Substitutions in a minibinder against bacterial CbiX

The target was the bacterial cobalamin (vitamin B12) biosynthesis protein CbiX.

Target sequence: METKKAVLIVSHGSRSKDAVAEFHQVVELVSSRYTSTEVKGAFMELSQPDIPTVVKELSESEVTDIAVIPYFLFMGNHIKLDIPKILEEQKALYPHLNFKFGRPIGFEPLLRDILIKRIEEVESK

Starting binder sequence: NPPPMTYDELLERKGEAYEELQATWDLLDEAEERGSSEVPALERRAAALKQAIQALKQAAMDWVAQQ

Structure prediction before any mutation:
């Protein structure tokens, strides 16, 4: 089977429908940058779909390689343990899938420009 | 005792519980907006659904570990 890549962006999840919709907008924005790579969103808690649900869908496709990207500002200890454990279990269930787990947003110089923009929006009112 | 649920059955039941949780939160949002006396009962139902989802997640993990 030839290598076929997908991206799985993971958020915590939220009771707020607006927060869930906003996360999906982020996923769509990232997806628009790719033509041959599927970009999917999943949630850790509270909201559908969760990681096992999306991985099952991908396992039924031609995808072989999944980059798992945590959409978190920082990775807490709970998240550090839970995502890797889920991926180990998914690898055991779907041995043909290869997972790579990326870093959260963390310290990122691009955040400065975002924050300056937000500051300016508040100051212009 | 009946045979254990399959992995796919566990995912299906988990999906159903997530749907019910979202529906419960929709009702809770409405009840909170109008100050309804239903809020505590809806909160308890949402909490119970979250616990059920965690149990289904654990059962799915256990299923994989037994393979």
């Amino acid at each position: 089977m030839e290598t076929k890549k997908a991206v799985l962006i993971v958020s915590h999840g939220s009771r707020s429908k607006d927060a869930v919709a906003e996360f999906h907008q982020v996923v769509e924005l990232v997806s628009s940058r790719y033509t041959s790579t599927e970009v999917k969103g999943a949630f850790m808690e509270l909201s559908q779909p969760d990681i096992p649900t999306v991985v099952k869908e991908l396992s039924e496709s031609e995808v072989t390689d999944i980059a798992v990207i945590p959409y978190f500002l920082f990775m807490g200890n709970h998240i550090k343990l839970d995502i890797p454990k889920i991926l180990e279990e998914q690898k055991a269930l779907y041995p043909h899938l290869n997972f790579k787990f990326g870093r959260p947003i963390g310290f990122e110089p691009l955040l400065r420009d975002i924050l300056i923009k937000r500051i300016e929006e508040v100051e212009s009112k | 005792n009946p045979p254990p649920m399959t992995y796919d059955e566990l995912l299906e039941r988990k999906g159903e519980a997530y749907e019910e949780l979202q529906a419960t939160w929709d009702l809770l949002d409405e009840a909170e907006e109008r100050g309804s006396s239903e809020v505590p009962a809806l909160e308890r139902r949402a909490a119970a659904l979250k616990q059920a989802i965690q149990a289904l997640k654990q059962a799915a993990m256990d299923w994989v570990a037994q393979q």

Every structure and binding outcome described here was computed, not measured.

Round 1. The starting binder, as the first template, received p.Glu19Ser, p.Asp29Met and p.Val64Phe. Glu19 had grazed target Gln48, Asp29 had formed a salt bridge with target Arg15, and Val64 had rested against target Glu89 and Leu93. Compared with the template, the substitutions produced much looser predicted binding. The variant could not be placed reliably, so the lost charge and the bulkier ring remained only possible causes.

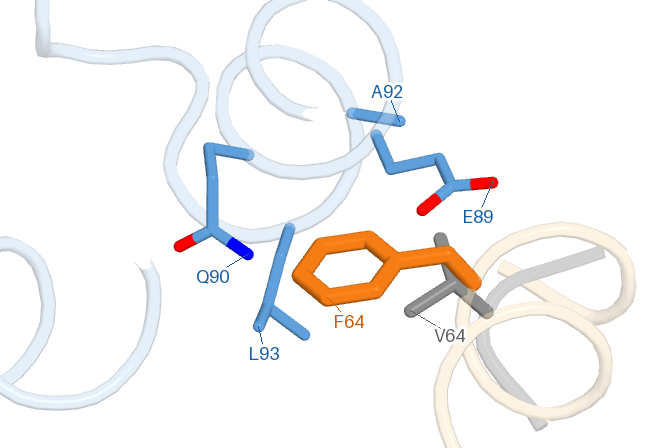
Binder p.Val64Phe, overlaid on the earlier pose near target Glu89 and Leu93, with the old side chain gray, the new one orange and target residues blue. The close-ups each come from a single predicted structure, whose polar contacts are dashed; the description keeps to bonds found in a majority of the models.

Round 2. Next came p.Ala60Gln and p.Met61Ala in the binder's second helix. Ala60 had made no lasting contact, while Met61 had leaned on target Glu89. The pair seemed to help predicted binding, and the variant became the template. Gln60 stayed clear of the target and Ala61 only brushed Glu89, but binder Leu11 gained contact with target Pro52 and Thr53. Shortening residue 61 may have let the helices settle differently.

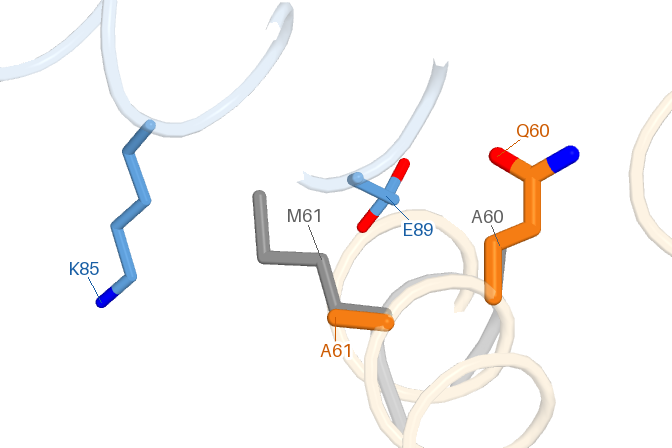
Binder p.Met61Ala and p.Ala60Gln near target Lys85 and Glu89.

Round 3. This variant combined p.Leu10Met and p.Lys57Met. Leu10 had lacked a regular partner; Lys57 had hydrogen-bonded to the backbone of target Met44 and paired with target Glu45. The modelled interaction was essentially undisturbed, and the template stayed. Met10 made no lasting contact and Met57 hardly reached Met44, while binder Tyr18 gained a hydrogen bond to target Asp50. The lysine's bonds appeared dispensable, or their loss was offset.

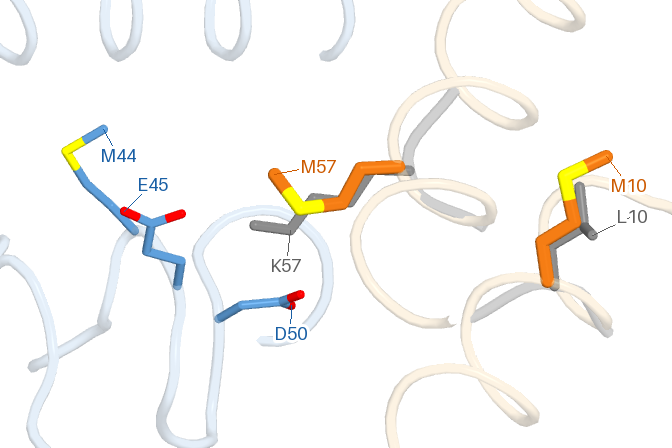
Binder p.Lys57Met and p.Leu10Met, with target Met44, Glu45 and Asp50.

Round 4. The substitutions were p.Leu11Gln, p.Gln54Arg and p.Gln66Ser. In the first helix, Leu11 had lain against target Pro52, Thr53 and Lys56. In the second, Gln54 had hydrogen-bonded to target Glu45, and Gln66 had no steady partner. Predicted recognition of the target improved, making this the new template. Gln11 hydrogen-bonded to target Asp50 and Thr53, Arg54 only skimmed Glu45, and Ser66 remained free. Binder Lys50 gained contact with target Leu46, while binder Lys57 lost its salt bridge. An amide plausibly suited the polar groups around position 11, though that change was not tested alone.

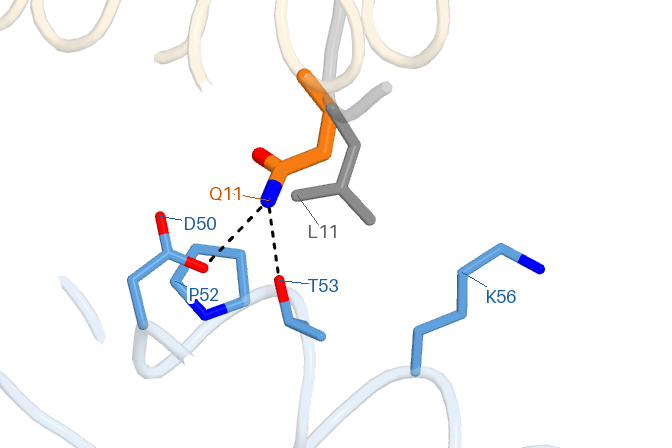
Binder p.Leu11Gln beside target Asp50, Pro52, Thr53 and Lys56.

Round 5. This round introduced p.Tyr7Phe, p.Gln11His and p.Asp26Glu. Tyr7 had hydrogen-bonded to target Gln90 and touched target Leu93, Gln11 had bonded to target Asp50 and Thr53, and Asp26 had paired with target Lys17. The substitutions produced far looser predicted binding than the template. No dependable pose emerged. Removing the tyrosine hydroxyl and the glutamine amide may have weakened polar anchoring.

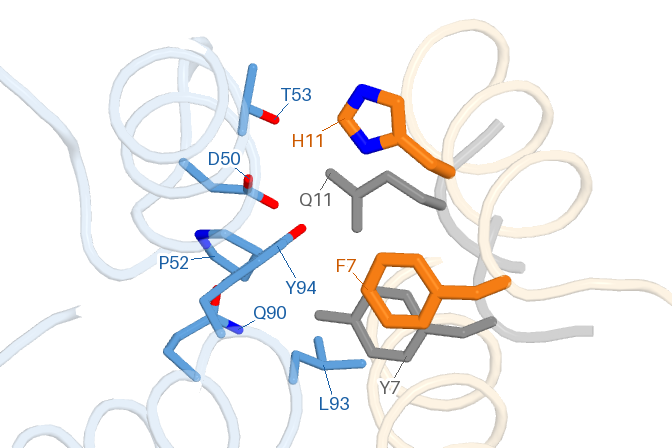
Binder p.Tyr7Phe and p.Gln11His near target Asp50, Thr53, Gln90 and Leu93.

Round 6. The template received p.Gly15Ser and p.Trp25Glu. Gly15 had lightly touched target Gln48, and Trp25 had lain against target Arg15 and Leu46. In the prediction, the pair seemed to hurt binding badly. Ser15 still only grazed Gln48. Glu25 formed a salt bridge with Arg15 but left Leu46, and binder Tyr18, Leu28 and Lys50 also lost contacts. A charge probably could not replace a ring that covered both arginine and leucine.

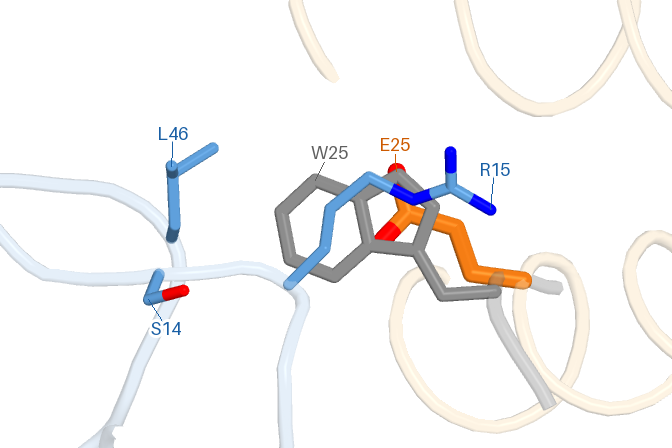
Binder p.Trp25Glu beside target Ser14, Arg15 and Leu46.

Round 7. Here p.Lys14His, p.Asp26Glu and p.Leu28Asn were combined. Lys14 and Asp26 had formed salt bridges with target Asp50 and Lys17, respectively, and Leu28 had rested on target Arg15. The computed interaction was severely undermined. His14 hydrogen-bonded to Asp50, Glu26 kept its bridge, and Asn28 scarcely reached Arg15, which also lost binder Glu32. Weaker charge pairing at Asp50 and a poorer hold on Arg15 could both have contributed.

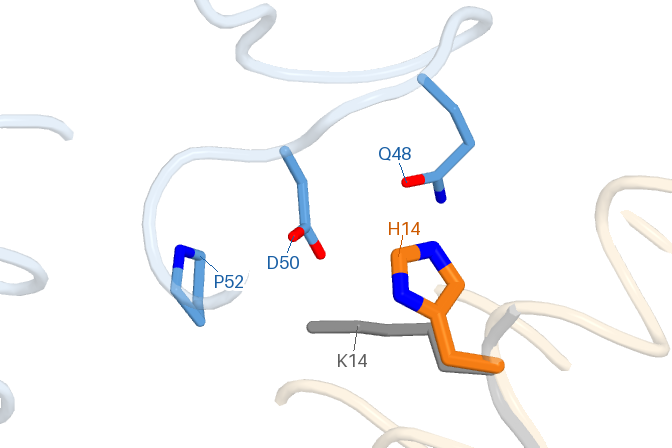
Binder p.Lys14His near target Gln48, Asp50 and Pro52.

Round 8. The substitutions p.Gln11Ile and p.Glu32Trp replaced the amide bonded to target Asp50 and Thr53 and an acid paired with target Arg15. Predicted recognition was far poorer than in the template. The binder's position was too uncertain to assign contacts, but neither new side chain could have reproduced the old polar interactions.

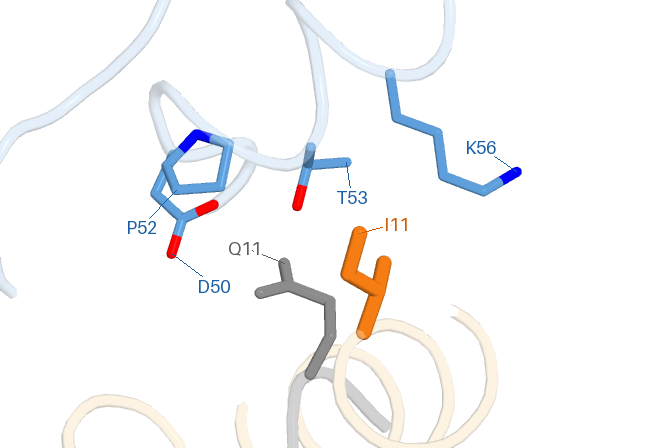
Binder p.Gln11Ile with target Asp50, Pro52, Thr53 and Lys56.

Round 9. This variant carried p.Leu21Ile and p.Leu28Phe. Leu21 had brushed target Leu46, and Leu28 had lain along target Arg15. The pair produced looser predicted binding than the template. Ile21 and Phe28 kept similar contacts, but binder Glu32 lost its bridge to Arg15. The larger ring may have disturbed that pairing.

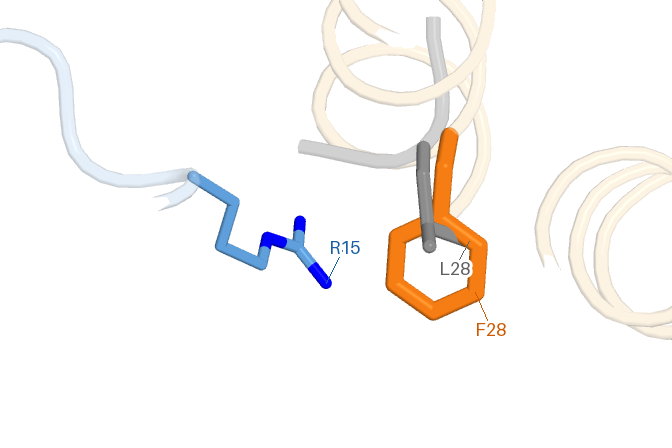
Binder p.Leu28Phe beside target Arg15.

Round 10. Next were p.Gln11His and p.Lys14Arg. Gln11 had hydrogen-bonded to target Asp50 and Thr53, and Lys14 had paired with the same aspartate. The changes seemed to hurt modelled binding greatly. Arg14 kept the salt bridge and reached target Pro52, whereas His11 rested on Pro52 and Thr53 without hydrogen bonding. Losing the glutamine's bonds was a likely cause, although the arginine could have shared the blame.

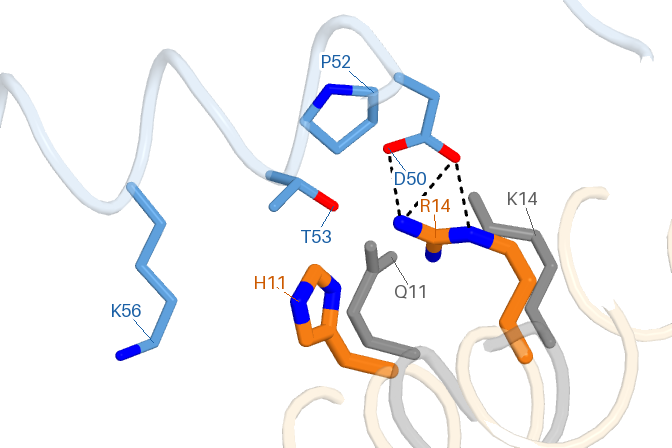
Binder p.Gln11His and p.Lys14Arg near target Asp50, Pro52 and Thr53.

Round 11. The template received p.Gln11Ser and p.Lys50Phe. Gln11 had bonded to target Asp50 and Thr53, and Lys50 had touched target Leu46. The predicted interaction was undermined. Phe50 lay against target Glu45 and Leu46, but Ser11 made no lasting contact. Serine, though polar, was probably too short to stand in for glutamine.

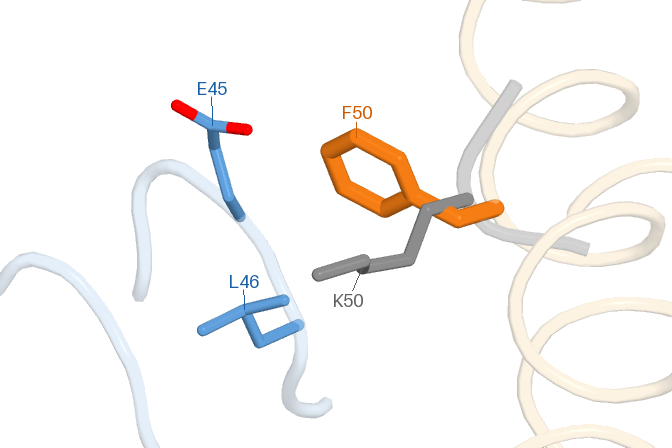
Binder p.Lys50Phe beside target Glu45 and Leu46.

Round 12. This round paired p.Trp25Phe with p.Leu28Glu. Both old residues had rested on target Arg15, and Trp25 also on target Leu46. Predicted recognition was about equal to that of the template, which was retained. Phe25 kept both contacts and added a backbone hydrogen bond with Arg15, while Glu28 formed a salt bridge to it as binder Glu32 lost its own. A smaller ring apparently sufficed, and one acid may have covered for the other.

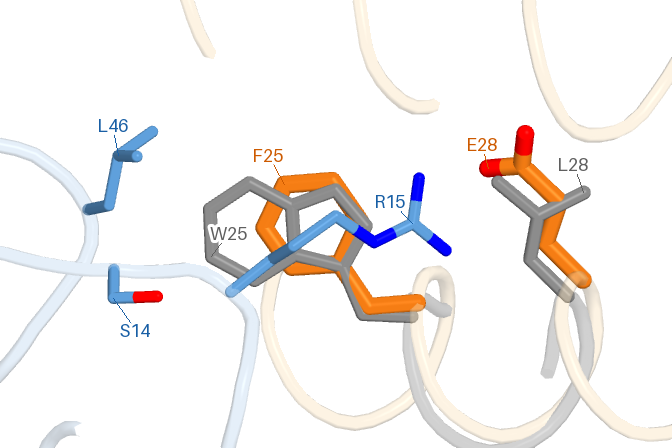
Binder p.Trp25Phe and p.Leu28Glu with target Ser14, Arg15 and Leu46.

Round 13. The substitutions were p.Tyr7Trp, p.Leu28Glu and p.Lys57Asn. Tyr7 had engaged target Gln90 and Leu93, Leu28 target Arg15, and Lys57 the backbone of target Met44. Together they produced looser predicted binding than the template. Trp7 touched target Pro52 and Leu93 but lost the hydrogen bond to Gln90, Glu28 paired with Arg15, and Asn57 fell out of contact. Since Glu28 and a replacement at position 57 had each appeared in neutral variants, suspicion fell mainly on Trp7.

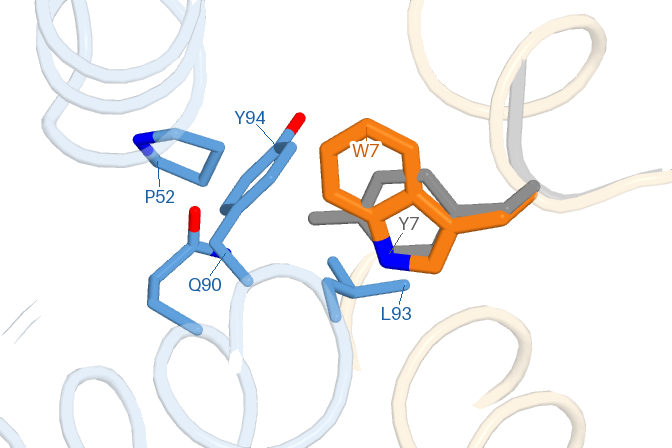
Binder p.Tyr7Trp near target Pro52, Gln90, Leu93 and Tyr94.

Round 14. Here p.Gln11Lys, p.Gln22Glu and p.Leu28Asp were combined. Gln11 had bonded to target Asp50 and Thr53, Gln22 had grazed target Arg15 and Lys17, and Leu28 had rested on Arg15. The set seemed to hurt predicted binding severely. Glu22 and Asp28 formed salt bridges with Lys17 and Arg15, respectively, but Lys11 only skimmed target Thr53 and Glu57. Binder Tyr7 left target Gln90 and Leu93, and binder Glu32 lost its bridge. The new charge pairs apparently could not compensate for a shifted pose.

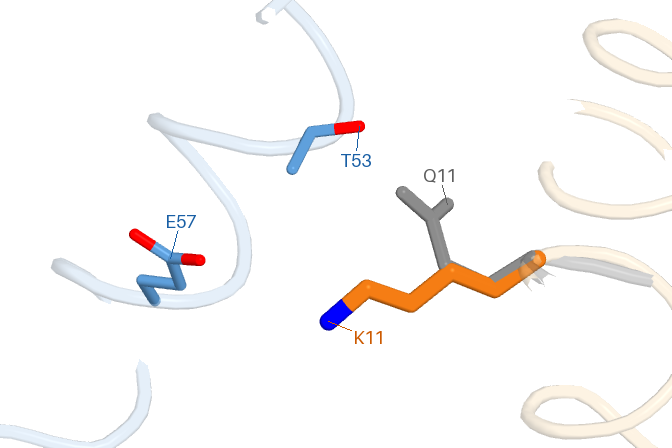
Binder p.Gln11Lys near target Thr53 and Glu57, with the earlier binder overlaid on the new pose.

Round 15. This variant carried p.Leu28Arg, p.Glu32Lys and p.Lys57Tyr. Leu28 and Glu32 had both engaged target Arg15, and Lys57 had bonded to the backbone of target Met44. The modelled interaction was strongly undermined. Tyr57 kept that bond and added contacts with target Asp50 and Pro52, but Arg28 sat close to Arg15 and Lys32 had no partner. Repulsion between positive charges probably outweighed any gain.

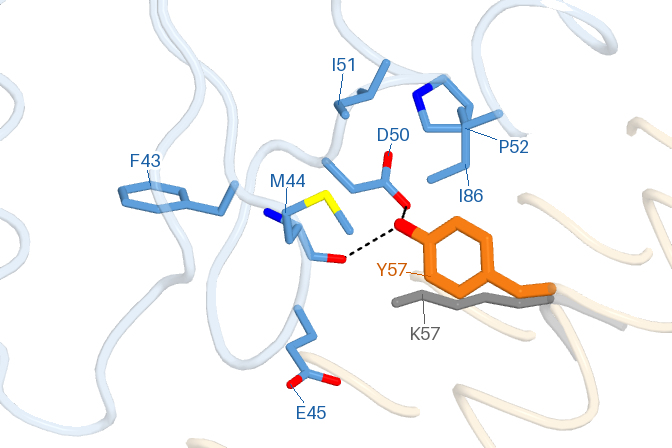
Binder p.Lys57Tyr near target Met44, Asp50 and Pro52.

Round 16. The template received p.Gln22Tyr and p.Glu32Tyr. Gln22 had brushed target Arg15 and Lys17, and Glu32 had paired with Arg15. Predicted recognition was much poorer than in the template. Tyr22 hydrogen-bonded to the backbone of target Leu46 and Gln48, but Tyr32 hardly touched Arg15, and binder Tyr18, Leu28 and Lys50 lost contacts. Removing the acid and inserting a bulky ring at position 22 may both have unsettled the interface.

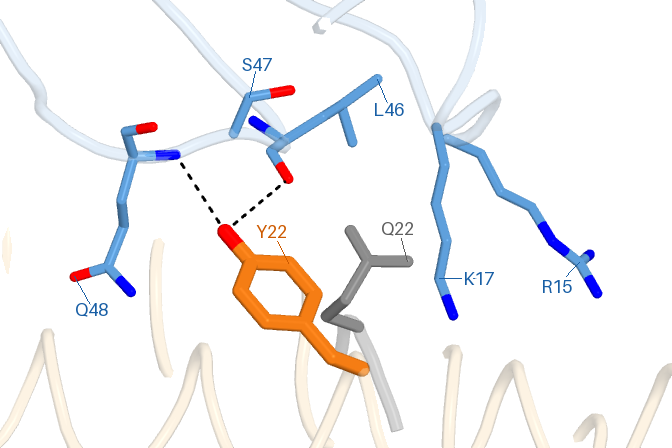
Binder p.Gln22Tyr near target Arg15, Lys17, Leu46 and Gln48.

The best design was the round 4 template, carrying p.Leu11Gln, p.Gln54Arg, p.Ala60Gln, p.Met61Ala and p.Gln66Ser. It had a confidently modelled interface and was predicted to bind far better than the starting binder.

Final binder sequence: NPPPMTYDELQERKGEAYEELQATWDLLDEAEERGSSEVPALERRAAALKQAIRALKQAQADWVASQ

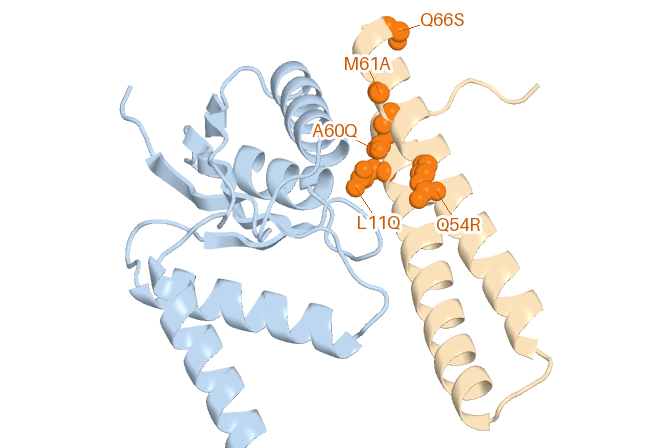
The final complex, with the target pale blue, the binder pale orange and the side chains that differ from the start as orange spheres.

The predictions favored an interface carried mainly by the binder's first helix, though every variant combined several substitutions. Around target Asp50 and Thr53, they favored glutamine at binder position 11 and lysine at 14, with Tyr18 covering target Leu46, Gln48 and Asp50. At position 7 they favored tyrosine, whose hydroxyl reached target Gln90 while its ring, along with binder Val64, met target Leu93.

Target Arg15 was best served by an aromatic ring at binder position 25, leucine or possibly glutamate at 28, and acids at 29 and 32, while binder Asp26 paired with target Lys17. In the second helix, the favored design had a small residue at 61, and position 57 tolerated methionine.

The predictions disfavored variants that gave up the hydrogen bonds at binder positions 7 or 11, removed the ring at 25, stripped acids from around target Arg15 or placed positive charge beside it. New salt bridges and aromatic contacts did not make up for those losses.